# Reshaping a minibinder for the bacterial protein MFFC18_27640

The starting design is a 76-residue minibinder that meets its target with its second and third helices and the loop leading into helix 2. The target is the bacterial UPF0235 protein MFFC18_27640, or possibly one domain of it. All structures and outcomes here are computed predictions, untested by experiment.

Target sequence: MSPIRIPIKVVPGASRTQIAGWLGDALKVRVSEPPEKGKANKAVCKLVAGKLGLSADSVQVVGGSTSARKVIEIEGVSASEFEAAFPK

Starting design: SSAEEHRRQVRELNRLYELMREKVRREEQQAQQQGQGQHLDLSLEDFRDYERHVQRMIRRGENLQPWIDTFRDELQ

A model of the two together, with the target as the first chain:
């Protein structure tokens, strides 16, 4: 099974961590962690993996690591399973 | 000096904050004109959370560069 790539928009320093819905083709994700030292990136990966029932290691930031507009790569889930977990 | 660098960071962050505030206002106005605004790029709630976090860091004298970088990216 090939990994999938999902564009995301990250809002760091939010009052709570949550999936905030879709912004066009990008999944909007709020995390309470600050943008420093990869903390927001780790929080995003943990949140998304948890929603999919995957280990945090299954989700990695592969683009835009220092940007609010990132791309994550997810192993262990199909595109259709992802869409079922995060409906538009 | 360290104090000089912190003051420079505070000035830059305040400048970027004003630009971000205008961006959020414009995006909300555009969404209002279209009649749908539930999934805005950056909501007023998101912006308020940014303000609280940043103001705390300023008071504690923490390195502000990660937020400066975040705001610059948001304005592009």
């Amino acid at each position: 099974m090939s990994p999938i790539r999902i564009p995301i928009k990250v809002v760091p320093g939010a009052s709570r961590t949550q999936i905030a819905g879709w912004l066009g083709d990008a999944l909007k994700v709020r995390v309470s962690e600050p943008p420093e030292k990869g903390k927001a990136n780790k929080a995003v990966c943990k949140l998304v993996a948890g929603k999919l029932g995957l280990s945090a290691d299954s989700v990695q930031v592969v683009g835009g690591s220092t940007s609010a507009r990132k791309v994550i790569e997810i192993e262990g889930v199909s595109a259709s399973e992802f869409e079922a977990a995060f409906p538009k | 000096s360290s104090a000089e660098e912190h003051r420079r960071q505070v000035r830059e962050l305040n400048r970027l904050y004003e630009l971000m505030r205008e961006k959020v206002r414009r995006e909300e106005q555009q969404a209002q004109q279209q009649g749908q605004g539930q999934h805005l790029d950056l909501s007023l709630e998101d912006f308020r959370d940014y303000e609280r976090h940043v103001q705390r860091m300023i008071r504690r004298g923490e390195n502000l560069q990660p937020w400066i970088d975040t705001f610059r990216d948001e304005l592009q």

The binder's loop hydrogen-bonds through its backbone to target K28, while its acidic D41, D46 and E74 pair with a basic patch on the target's strands: K9, K28, R30 and R69. Binder Y50 rests on target V11 and P12, and helix 3 lies against the target loops carrying G13, P35 and S67.

Each variant is made from the best design so far, called the parent. Replacements are always in the binder.

## 1. L40E, M57Y and W67L

In the parent, the L40 backbone bonds to target K28, M57 in helix 2 has no lasting contact, and W67 in helix 3 covers target P12, G13 and P35.

Predicted binding after these replacements is reduced, so the parent stays. The variant cannot be placed reliably on the target. Aromatic rings stack well on prolines, so losing tryptophan may matter, although the other replacements could contribute.

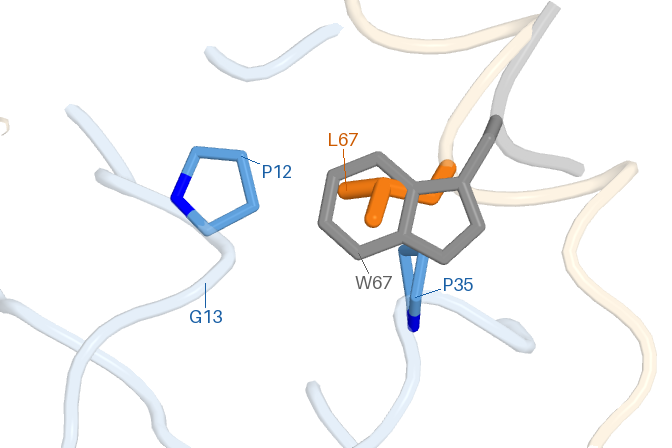
W67L beside target P12, G13 and P35, with the old side chain gray, the new one orange and target residues blue. Each close-up shows one of several predicted models, with close polar atoms joined by dashes; the text follows the consensus of the predictions, so the two can differ.

## 2. W67L and D73P

The same replacement of the proline-facing W67 now accompanies one at D73, a helix 3 residue that hydrogen-bonds to target S67 and the backbone of A68.

The pair yields a looser predicted binder, with no dependable pose, and is dropped. Proline cannot reproduce aspartate's hydrogen bonds and may also distort the helix.

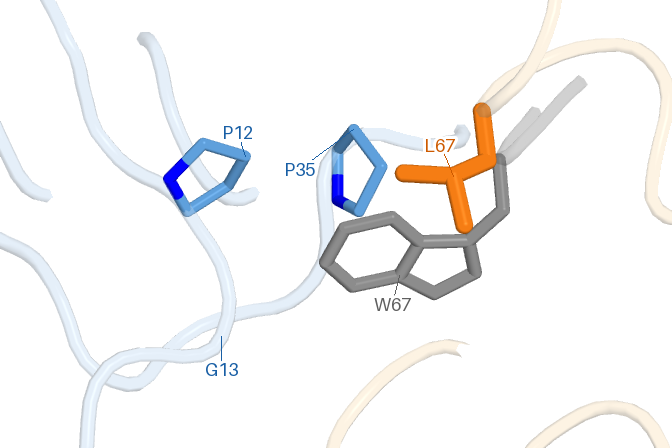
W67L with target P12, G13 and P35.

## 3. D46L and D73A

D46, in helix 2, touches target V11 and forms salt bridges with K28 and R30. Binder D73 holds the target's S67 loop.

Modelled binding is greatly diminished, and the parent stands. No clear pose emerges, but removing two acids plausibly weakens two separate polar attachments.

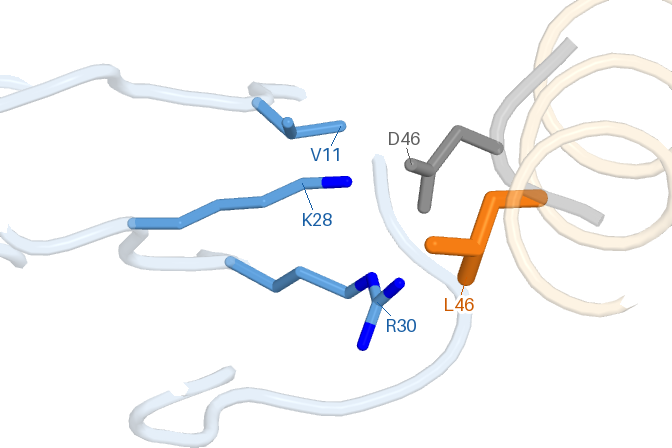
D46L overlaid on the parent's pose, with target V11, K28 and R30.

## 4. L40Y, L42G and D73E

In the binder's loop, L40 bonds to target K28 through its backbone and L42 grazes the same lysine. Binder D73 bonds to target S67 and A68.

Predicted binding after these changes is reduced, and none is kept. The pose is uncertain. Glycine may make the loop too flexible, but its effect cannot be separated from the others.

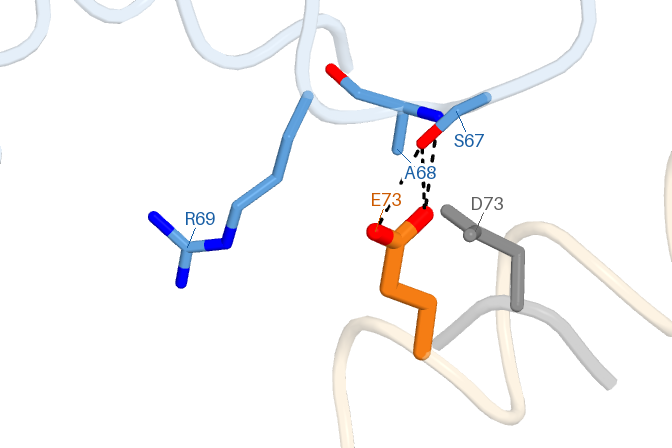
D73E with target S67, A68 and R69.

## 5. V24F and Y50T

V24, in helix 1, makes no consistent target contact. Y50, in helix 2, lies against target V11 and P12.

These replacements are expected to yield a looser binder, so the parent remains. There is no trustworthy pose to inspect. Threonine may be too small and polar for this spot, or phenylalanine may disturb the binder's fold.

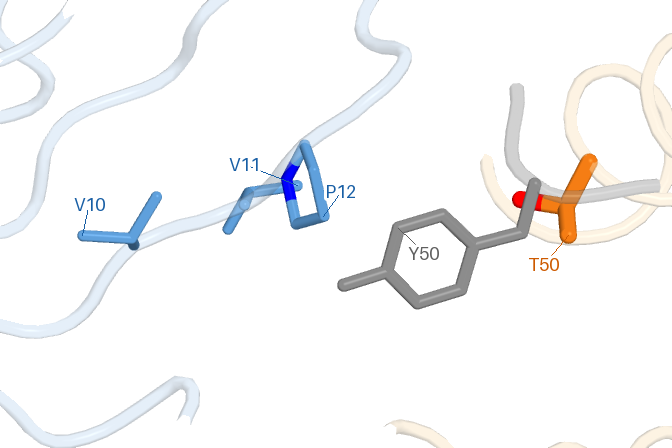
Y50T overlaid on the parent's pose, with target V10, V11 and P12.

## 6. D41E and T70F

Loop residue D41 forms salt bridges with target K9 and R69 and backbone hydrogen bonds with K9 and K28. Binder T70, in helix 3, only brushes target P12 and P35.

Modelled binding is enhanced, and this variant becomes the parent. E41 keeps both salt bridges and the bond to target K28, loses the backbone bond to K9, and reaches L23. F70 settles against target P12, P35 and A68, while binder L42 now meets target V11. Added nonpolar contact probably helps, though neither replacement can take sole credit.

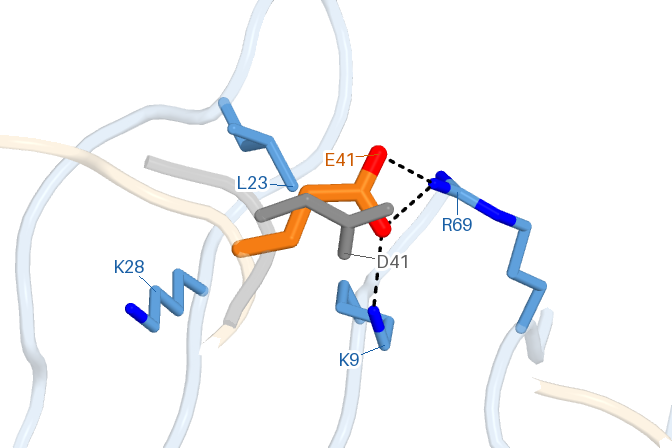
D41E with target K9, L23, K28 and R69.

## 7. Y50E, P66K and W67L

All three positions face target prolines: Y50 sits on V11 and P12, P66 on P35 and E36, and W67 on P12, G13 and P35.

Predicted binding after these replacements falls sharply, and they are discarded. No reliable pose is found. Two new charges and a smaller side chain are probably a poor match for this largely nonpolar surface.

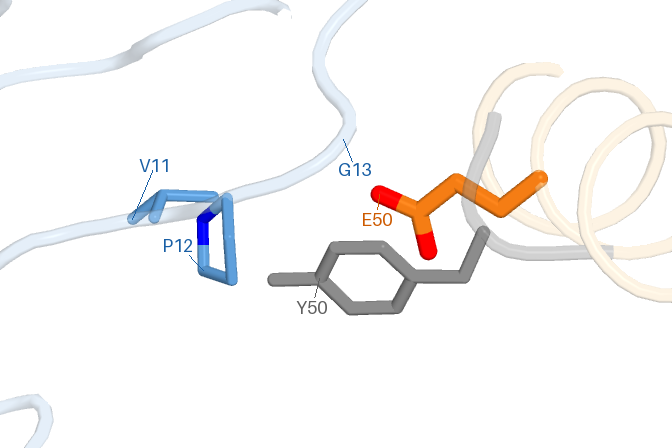
Y50E overlaid on the parent's pose, with target V11, P12 and G13.

## 8. E41R, D49T and F70R

E41 pairs with target K9 and R69, D49 in helix 2 bonds to the backbone of target S15, and F70 covers target P12, P35 and A68.

The combination yields a much looser predicted binder and is set aside. Its placement is unresolved, but two arginines near a basic patch would likely be repelled, and R41 cannot keep glutamate's salt bridges.

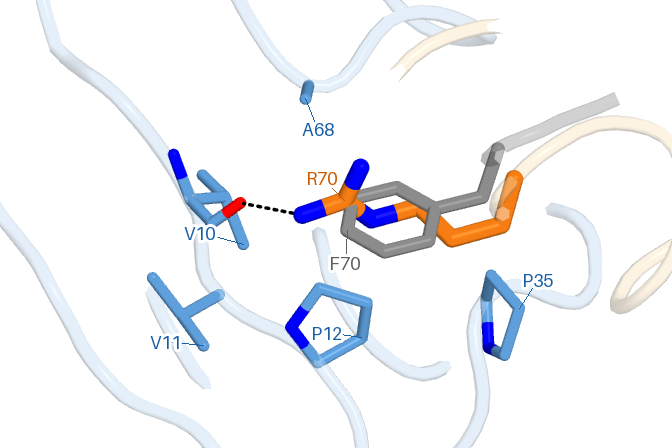
F70R with target V10, V11, P12, P35 and A68.

## 9. L42I and Y50L

Loop residue L42 and helix residue Y50 both lean on target V11, and Y50 also touches target P12.

Modelled binding is greatly enhanced, making this the new parent. Both new side chains touch only lightly: I42 at target K9, V11 and K28, and L50 at target P12 and G13. Binder E74 gains a salt bridge with target R69. A smaller residue at 50 may let the binder seat better, but the contacts do not readily explain so large a gain.

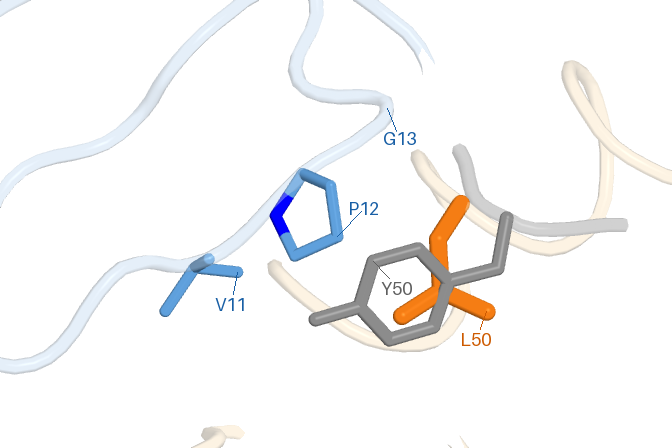
Y50L with target V11, P12 and G13.

## 10. H39Q, H53F and D73E

Loop residue H39 bonds to the backbone of target W22, and H53 in helix 2 contacts target G13 and P34. In this parent, D73 bonds to target S67 and pairs with R69.

Predicted binding after these replacements is improved, and all three carry forward. Q39 hydrogen-bonds to target K28 and the A20 backbone and lies against L23. F53 spreads over target G13, S32, E33 and P34. E73 keeps its partners and adds a bond to the backbone of target A68, while binder W67 reaches target P34.

Broader loop coverage and extra hydrogen bonds may both help. D73E also appeared in variant 4, so a losing combination does not rule out each of its members.

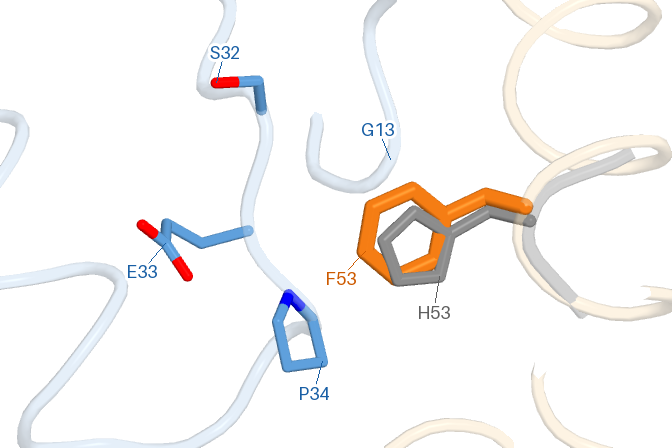
H53F with target G13, S32, E33 and P34.

## 11. I42Y and F70Y

I42 now just skims target K28, while F70 nestles against target P12, P35 and A68.

The two tyrosines yield a much looser binder in the prediction, and the parent stays. Y42 bonds to target K9 and touches V11, but Y70 loses target A68, and binder Q39 loses its hold on target A20 and K28. The hydroxyl at 70 may fit poorly, or bulk at 42 may displace the loop.

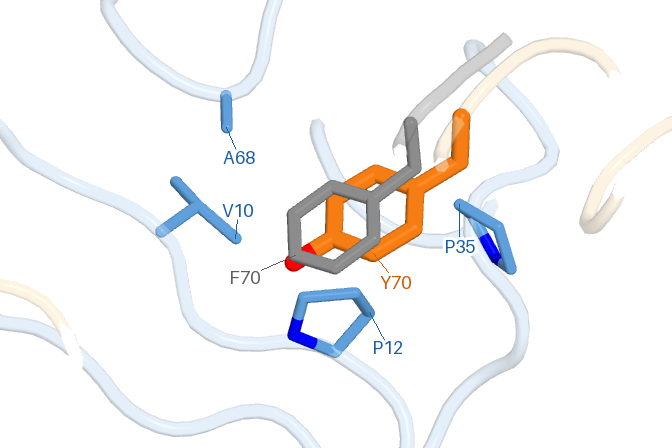
F70Y with target V10, P12, P35 and A68.

## 12. S43R and D46E

Loop residue S43 has only glancing contact with target K28 and R30. Binder D46 forms salt bridges with both and touches target V11.

Modelled binding is roughly preserved, and the parent is retained. E46 keeps those interactions and R43 scarcely reaches target K28, while binder Q39 again loses its bonds. Position 46 appears to accept either acid, and the lost Q39 bonds alone seem unlikely to explain variant 11.

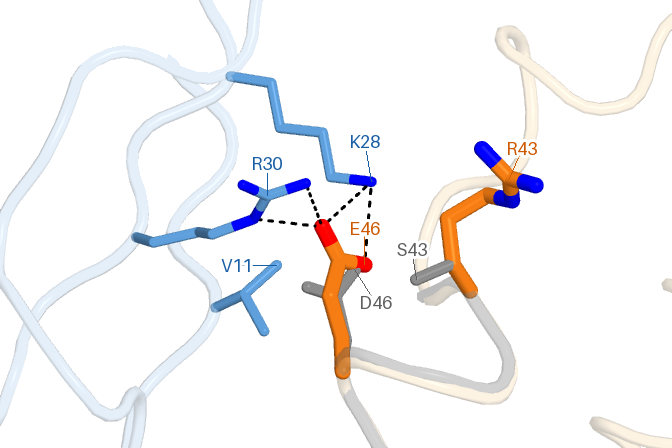
D46E and S43R with target V11, K28 and R30.

## 13. Q39V and I42W

Q39 bonds to target A20 and K28 and rests on L23. Binder I42 hardly engages the target.

Predicted binding after this pair is reduced, so neither is kept. V39 contacts target W22 and K28, and W42 meets target V11. Binder D49 gains a bond to target S15, while E73 loses its bond to target A68. Valine's side chain cannot hydrogen-bond, and a large ring at 42 may again shift the binder.

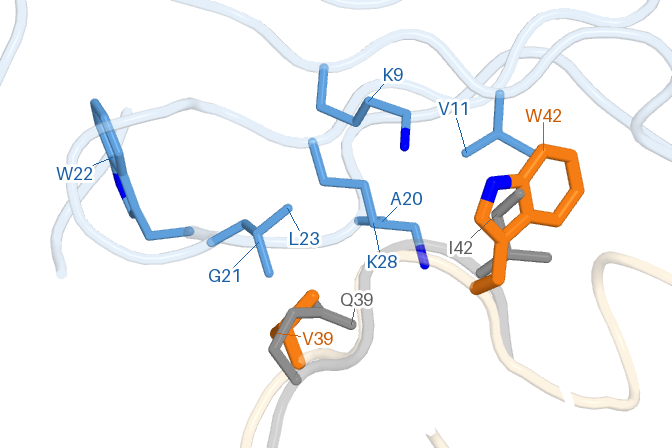
Q39V and I42W with target residues including V11, A20, W22 and K28.

## 14. F70G and E73I

On helix 3, F70 covers target P12, P35 and A68, and E73 makes polar links to target S67, A68 and R69.

These replacements yield a far looser predicted binder with no settled pose, and are dropped. Helix 3 probably loses both nonpolar and polar attachments, and glycine may destabilize it too.

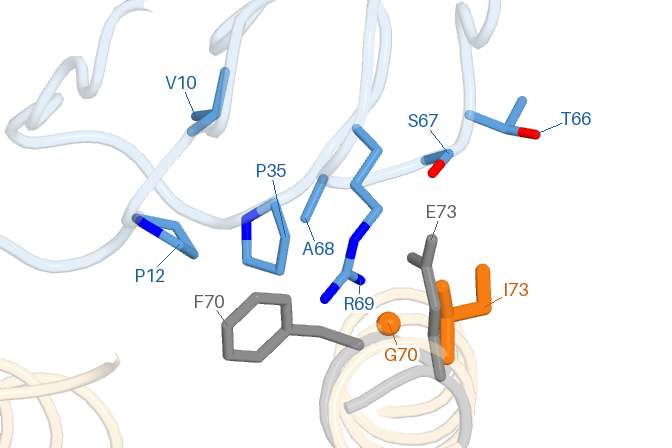
E73I and F70G overlaid on the parent's pose, with target residues including P12, P35, S67, A68 and R69.

## 15. L50Y, E73Y and E74W

L50 sits against target G13. E73 links to target S67, A68 and R69, and E74 pairs with target K9 and R69.

Modelled binding is strongly diminished, leaving the parent in place. Without a credible pose the cause is uncertain, but losing two acids beside the basic patch is a likely cost. Restoring tyrosine at 50 may add to it.

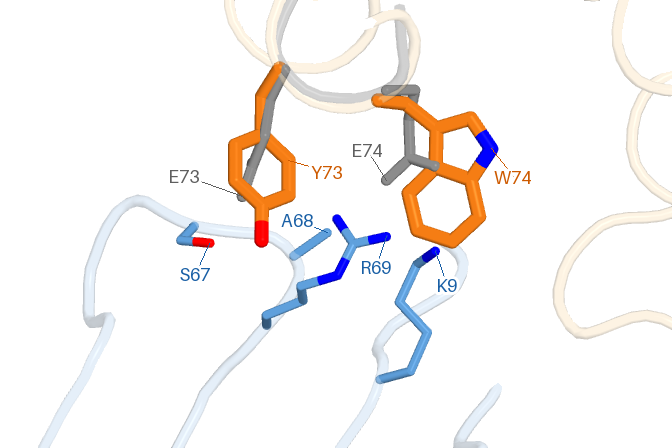
E73Y and E74W overlaid on the parent's pose, with target K9, S67, A68 and R69.

## 16. W67M and E73I

W67 spans target P12, G13, P34 and P35, while E73 holds target S67, A68 and R69.

Predicted binding after these replacements is reduced, and the parent stays. M67 retains only target P35, and I73 merely brushes target T66 and S67. Binder Q39, F53 and M57 also lose packing against target K28, S32 and P34, respectively. The broad ring and the acid probably help seat their neighbours as well as making their own contacts.

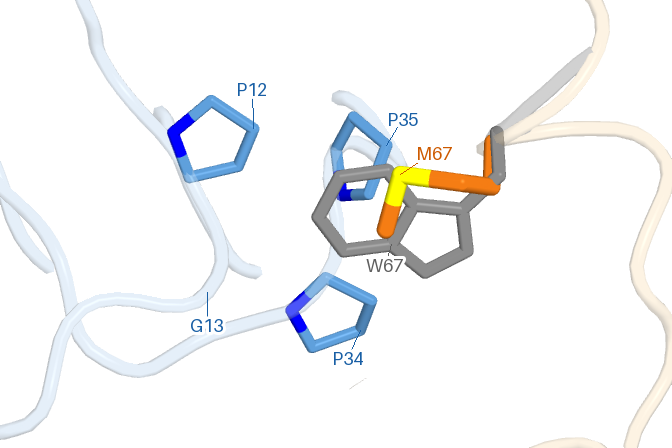
W67M with target P12, G13, P34 and P35.

## What this target wants from a binder

The best design is variant 10, predicted to bind far better than the start. It carries H39Q, D41E, L42I, Y50L, H53F, T70F and D73E.

Final sequence: SSAEEHRRQVRELNRLYELMREKVRREEQQAQQQGQGQQLEISLEDFRDLERFVQRMIRRGENLQPWIDFFREELQ

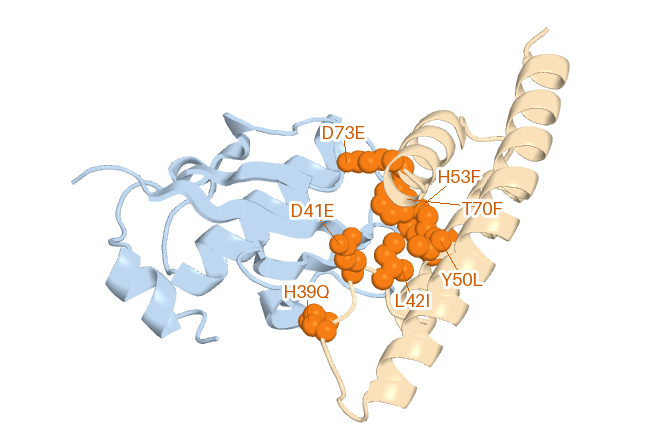
The final complex, with the target pale blue, the binder pale orange and side chains that differ from the start as orange spheres.

Every variant combines replacements, so preferences at single positions are inferred. The predictions favor aromatic side chains over the target's proline-bearing surface: binder F53, W67 and F70 together cover target P12, G13, P34 and P35, flanked by binder M57 and P66.

They also favor acids at binder positions 41, 46, 73 and 74, facing target K9, K28, R30 and R69. Medium-sized aliphatic residues suit binder positions 42 and 50, and the loop fares well with glutamine at 39 and backbone bonds from 40 and 41 to target K28.

The predictions weigh against removing or reversing those acidic charges, shrinking W67, and placing charges against the target's prolines. Large rings at binder position 42, and glycine or even tyrosine at 70, also appear only in variants with weaker predicted binding.